Researcher: The target is a four helix bundle protein from Bacteroidota: MFLQLAHTKLNAYQETRKFTLECYKVTRLLPADERFAMVQQLRRAALSAHLNLAEGASRKSIAERKRYFEISRGSVIEVDTAVGIAFELKYLKMEDLESIGELIVNTFKLLTGLINQSNNTDN

The starting minibinder is: SREERLEHLTSMYRYWVLRLRLFLNNDADDIADGESGNGAAESEEDYRALVSTIESLARQIAAVEASQ

Modeller: All structures and effects on binding here are computational predictions, not measurements.

Researcher: Suppose the binder carries Asn26Ala. Does it become a poorer binder?

Modeller: No, it is predicted to be a better one, and this becomes the baseline. Asn26, in the binder's first helix, has no steady partner, whereas alanine rests against target Lys109. Binder Asp27 also gains a salt bridge to that lysine, although Phe23 loses its backbone hydrogen bond to it and Ala28 leaves target Asn106. A small, helix-favoring residue probably fits well here.

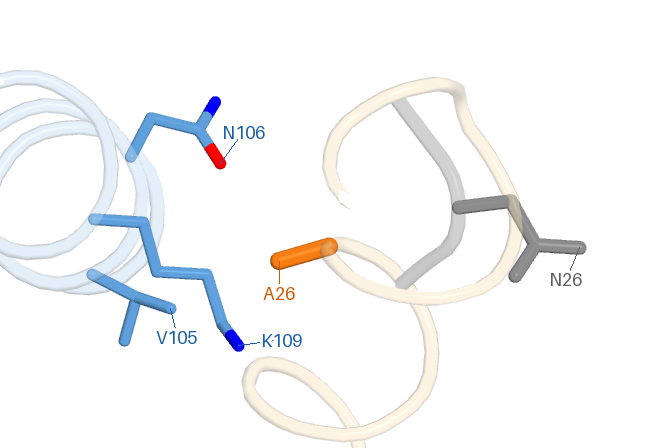
Asn26Ala is shown with the old side chain in gray, the new in orange, and target Val105, Asn106 and Lys109 in blue. The close-ups each come from a single predicted structure, whose polar contacts are dashed; the text follows the consensus of the predictions, so the two can differ.

Researcher: Is binding impaired by Tyr15Ile/Ala26Ile?

Modeller: Yes, severely in the prediction, so the baseline stays. Tyr15, in the first helix, lies against target Gly84, Phe87 and Leu97, and Ala26 against target Lys109. The variant cannot be placed reliably. Losing the ring or crowding position 26 could each be responsible.

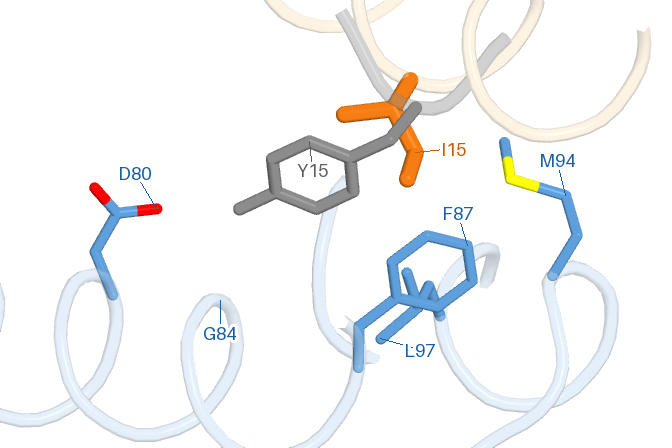
Tyr15Ile is shown with target Gly84, Phe87 and Leu97.

Researcher: Does Arg14Val strengthen the binder's hold?

Modeller: No, predicted binding gets much weaker. Arg14 leans on target Met94, and with valine no dependable bound arrangement emerges. Valine is short and branched near the backbone, so it may lack reach or unsettle the first helix.

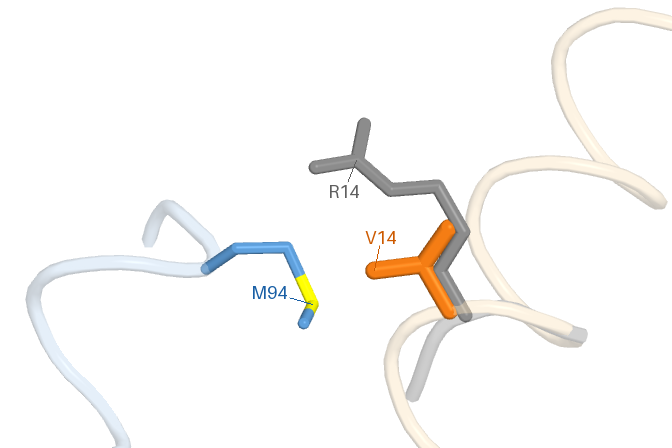
Arg14Val is shown laid onto the baseline's pose, with target Met94.

Researcher: Does the Gly39Gln variant bind more tightly or more loosely than the baseline?

Modeller: Neither; it is expected to bind about as well, and is not kept. This glycine in the binder's loop has no lasting contact, and glutamine only grazes target Gly113 and Asn116, apparently too lightly to matter.

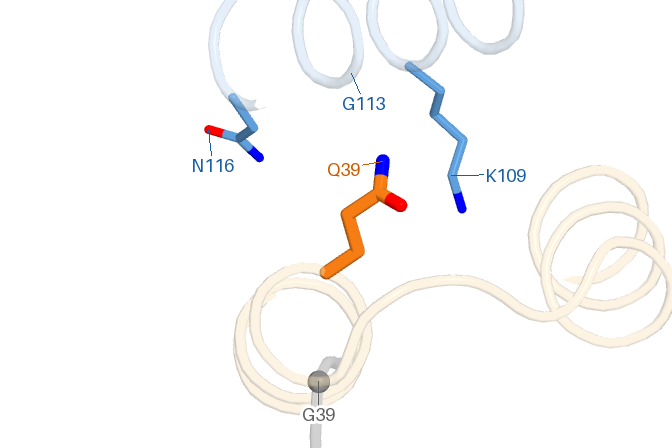
Gly39Gln is shown with target Lys109, Gly113 and Asn116, the old binder laid onto the new pose.

Researcher: Is binding lost with Ser11Asn/Phe23Glu?

Modeller: Yes, computed binding declines. In the first helix, Asn11 sits more fully against target Phe87 than serine does. However, Glu23 keeps only phenylalanine's light touch on target Val105, dropping the one on Lys109, and binder His8 comes away from target Glu88. Neither replacement can be blamed separately.

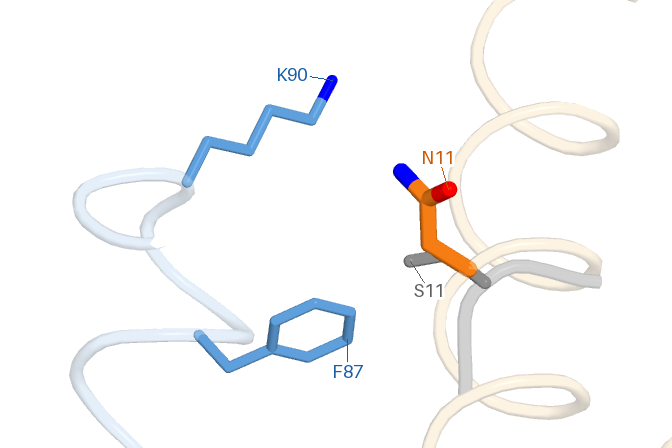
Ser11Asn is shown with target Phe87 and Lys90.

Researcher: Suppose Tyr15Val is present. Is this a poorer binder?

Modeller: Yes, a far poorer one by prediction, with no trustworthy placement on the target. This isolates position 15: valine presumably cannot span the surface that tyrosine covers across target Gly84, Phe87 and Leu97. Glycine has no side chain, which may leave room for a broad ring.

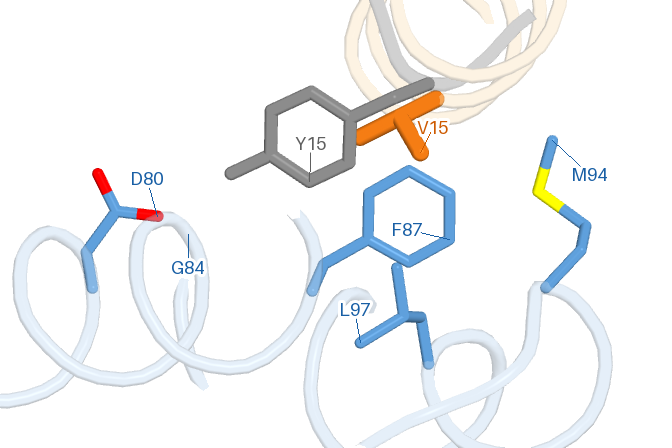
Tyr15Val is shown with target Gly84, Phe87 and Leu97.

Researcher: Is binding impaired by Ser43Asp?

Modeller: No, it is predicted to be preserved, and the baseline stays. Ser43, in the second helix, just brushes target Lys109. Aspartate could in principle pair with that lysine, but forms no stable contact.

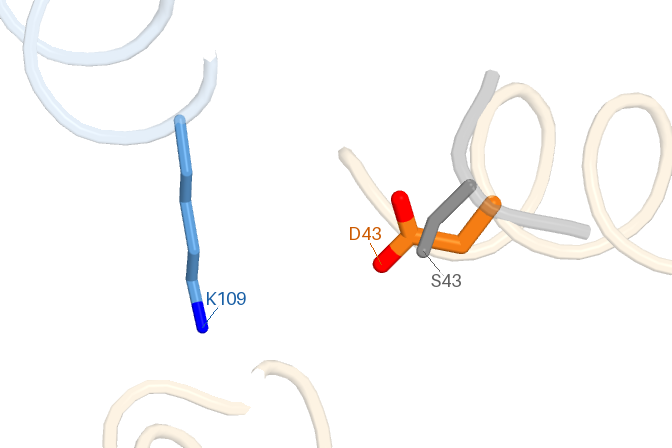
Ser43Asp is shown with target Lys109.

Researcher: Does Ser11Asp/Tyr15Trp strengthen the hold on the target?

Modeller: No, modelled binding is far weaker. The baseline has Ser11 skimming target Phe87 and Tyr15 seated against it, while the variant's position is too uncertain to read contacts from. Tryptophan may be too bulky, or aspartate's charge may be unwelcome beside a hydrophobic patch.

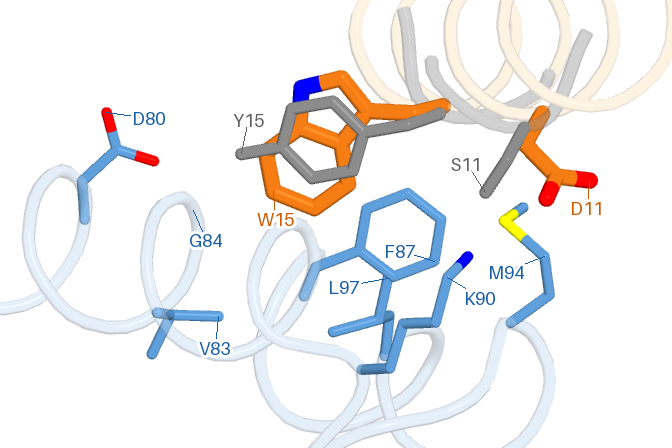
Ser11Asp/Tyr15Trp is shown with target Gly84, Phe87, Lys90 and Leu97.

Researcher: Does the Asn25Arg variant bind more tightly or more loosely?

Modeller: More tightly, according to the prediction, and it becomes the baseline. Asn25, in the first helix, has no regular partner, while arginine forms salt bridges with target Glu98 and Glu102. Its length and positive charge seem to suit this acidic patch, enough to outweigh losing the bridge from binder Asp27 to target Lys109.

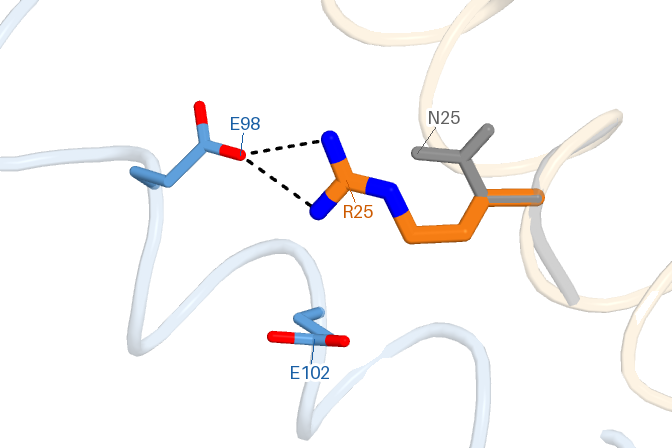
Asn25Arg is shown with target Glu98 and Glu102.

Researcher: Is binding lost with Gly39Gln/Asp46Ile?

Modeller: No, a gain is predicted, and both replacements carry forward. Neither old residue engages the target steadily. Now Gln39 hydrogen-bonds to the backbone of target Lys109 and lies against Thr112, while Ile46, in the second helix, makes a hydrophobic contact with target Phe108. Binder Asn38 and Glu42 gain hydrogen bonds to target Asn116, and the Asp27 bridge returns. Since Gly39Gln alone is neutral on the earlier baseline, Ile46 may drive the gain or help seat the loop, but it is never tried alone.

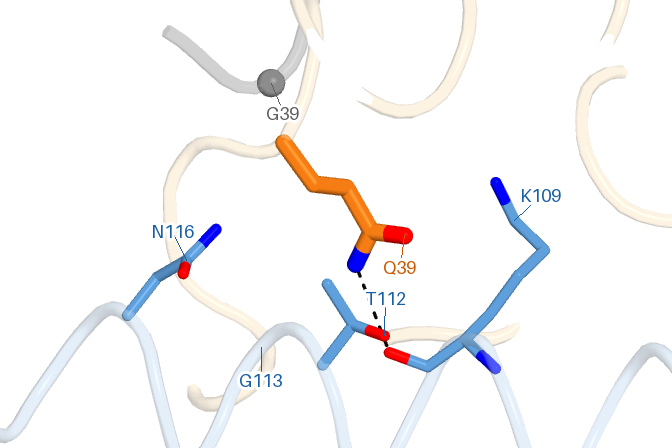
Gly39Gln is shown with target Lys109, Thr112, Gly113 and Asn116.

Researcher: Suppose the binder has Met12Phe/Arg14Met. Does it bind more poorly?

Modeller: Yes, much more poorly in the prediction. Met12, in the first helix, covers target Phe87 and Glu88, but phenylalanine keeps only Glu88. Met14 scarcely reaches arginine's partner, target Met94, and binder Asn38 loses its backbone hydrogen bond to target Asn116. A rigid ring may fit less well than flexible methionine, though the two effects cannot be separated.

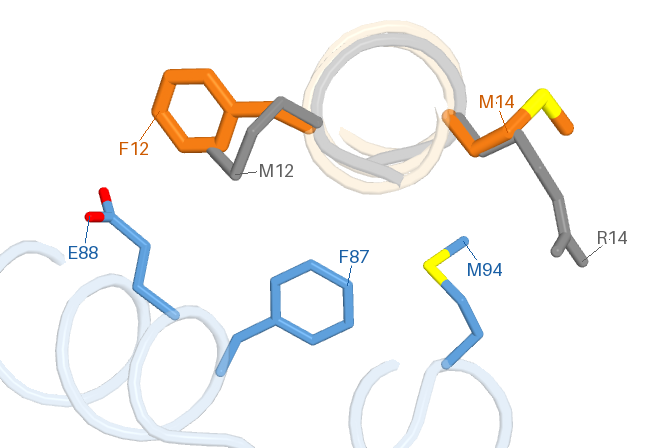
Met12Phe/Arg14Met is shown with target Phe87, Glu88 and Met94.

Researcher: Is binding impaired by Asp29Arg/Asp33Asn?

Modeller: Not at all; computed binding is enhanced, and both first-helix replacements join the baseline. Arg29 hydrogen-bonds to target Asn106, where aspartate has no steady contact, and Asn33 gives up a faint touch on target Asn11. Binder Asp30 gains a salt bridge to target Lys109, and Asn38 a hydrogen bond to the backbone of target Gly113, while binder Ile31 leaves target Asn106 and Leu110. Arginine's reach may help, as may thinning the binder's cluster of negative charges.

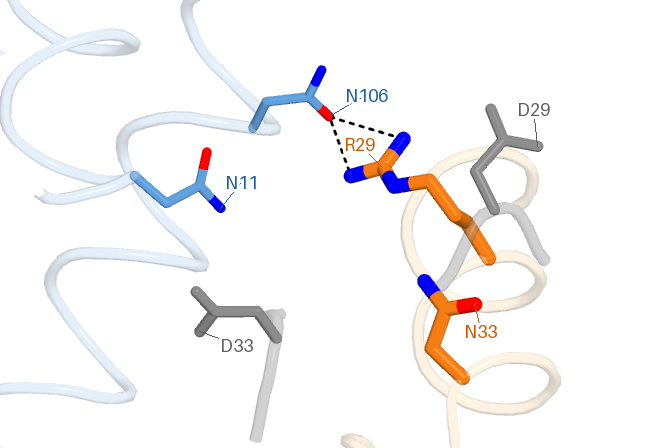
Asp29Arg/Asp33Asn is shown with target Asn11 and Asn106.

Researcher: Does Arg21Tyr strengthen binding?

Modeller: No, predicted binding stays roughly where it is, so Arg21 remains. Its salt bridge from the first helix to target Glu98 gives way to a glancing contact. Binder Leu22 picks up contact with that glutamate, and Ser43 loses a hydrogen bond to target Lys109. Binder Arg25 also pairs with Glu98, which may make Arg21's bridge dispensable.

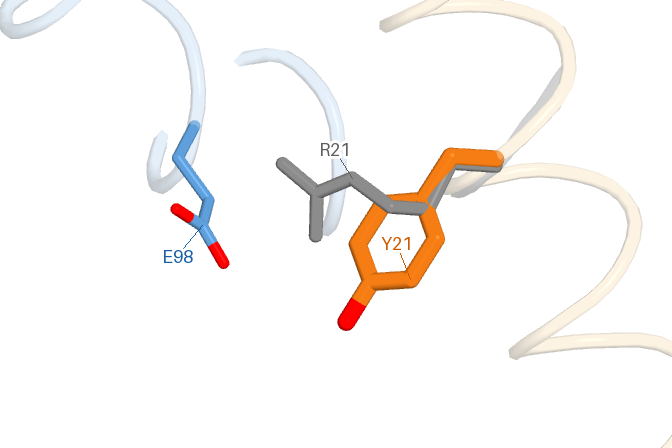
Arg21Tyr is shown with target Glu98.

Researcher: Is the Arg14Glu variant tighter or looser than the baseline?

Modeller: Neither; its modelled binding is about the same, and it is not adopted. On this baseline arginine only skims target Met94, as does glutamate, and binder Asn38 gains packing against target Gly113. Positive charge therefore seems unnecessary here. Valine's trouble may lie in its shape, though the baselines differ.

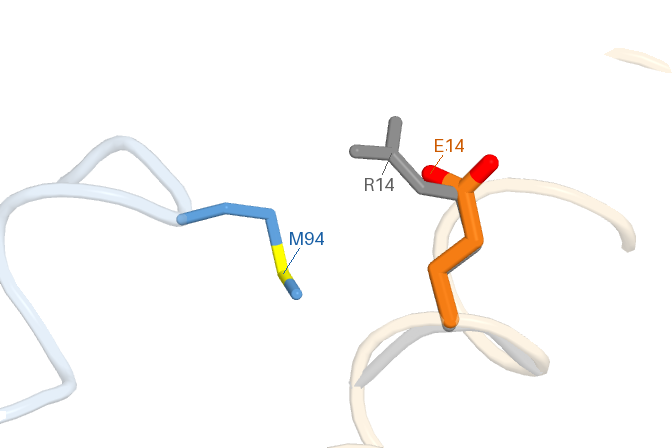
Arg14Glu is shown with target Met94.

Researcher: Is binding lost with Leu18Val/Arg29Asp?

Modeller: Yes, it is predicted to decline sharply. Leu18, in the first helix, spans target Met94 and Leu97, while the shorter valine reaches only Met94. Asp29 loses the hydrogen bond to target Asn106 and restores a negative charge to an acidic stretch of the binder. Both plausibly contribute.

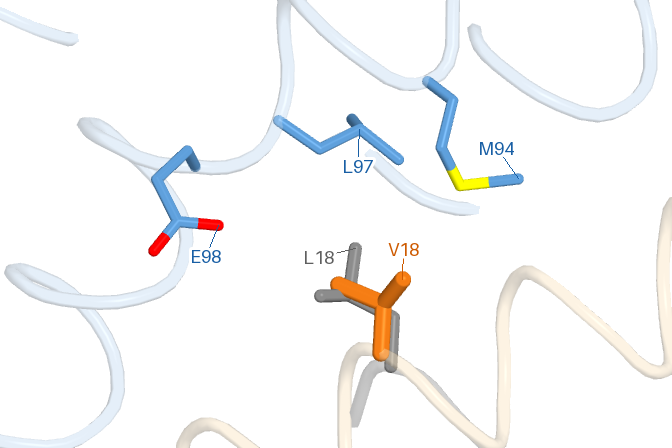
Leu18Val is shown with target Met94, Leu97 and Glu98.

Researcher: Suppose Tyr15Leu/Leu22Trp is present. Is the binder poorer for it?

Modeller: Yes, it is expected to be poorer, so the baseline stays. Of tyrosine's partners, Leu15 keeps only target Phe87. Trp22 retains leucine's contacts with target Gly101 and Glu102, adds Leu97, Glu98 and Val105, and hydrogen-bonds to Glu98. Binder Ser11 settles against target Phe87 and binder Arg19 hydrogen-bonds to the backbone of target Asp80, but binder Leu18 loses target Leu97. The added contacts apparently do not make up for the disturbed hydrophobic patch.

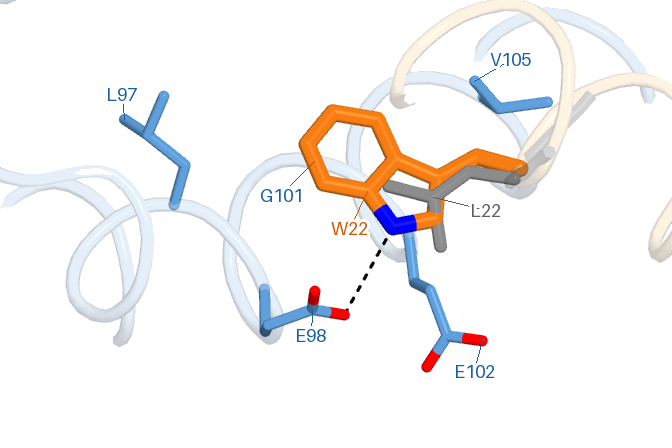
Leu22Trp is shown with target Leu97, Glu98, Gly101, Glu102 and Val105.

Researcher: Which design ranks best overall?

Modeller: The one carrying Asn25Arg/Asn26Ala/Asp29Arg/Asp33Asn/Gly39Gln/Asp46Ile. It is predicted to bind far better than the start, with a confidently modelled interface.

Its sequence is: SREERLEHLTSMYRYWVLRLRLFLRADARDIANGESGNQAAESEEIYRALVSTIESLARQIAAVEASQ

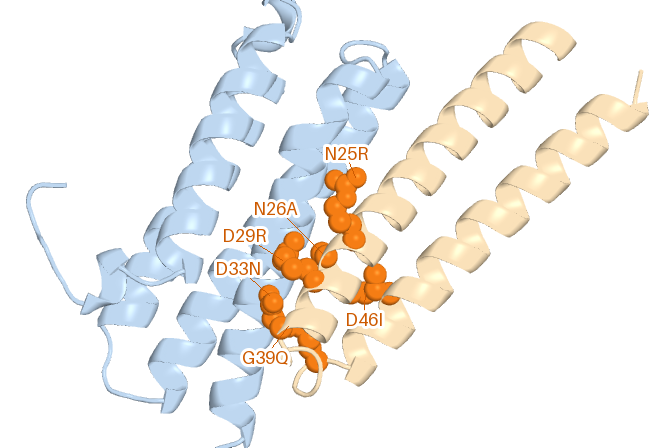
The whole complex is shown with the target pale blue, the binder pale orange, and side chains that differ from the start as orange spheres.

Researcher: What does this target want from a binder?

Modeller: The predictions favor a first helix with Tyr15 over target Gly84, Phe87 and Leu97, flanked by the nonaromatic hydrophobic side chains of Met12, Leu18 and Leu22, although those three are only replaced in paired variants. Further along, they favor a long, positive Arg25 facing target Glu98, a small Ala26 against target Lys109, and Arg29 reaching target Asn106, introduced together with neutral Asn33. Binder Asp27 and Asp30 pair with target Lys109, and binder Arg19 with target Asp80. Polar Gln39 and hydrophobic Ile46 together extend the interface to target Thr112 and Phe108.

The binder tolerates Glu14, Tyr21 or Asp43 without predicted gain. The predictions disfavor valine at 14, every variant that replaces Tyr15, and the pairs Ser11Asn/Phe23Glu, Met12Phe/Arg14Met and Leu18Val/Arg29Asp. Overall, they favor keeping the hydrophobic patch intact while giving idle positions side chains that complement the nearby target surface.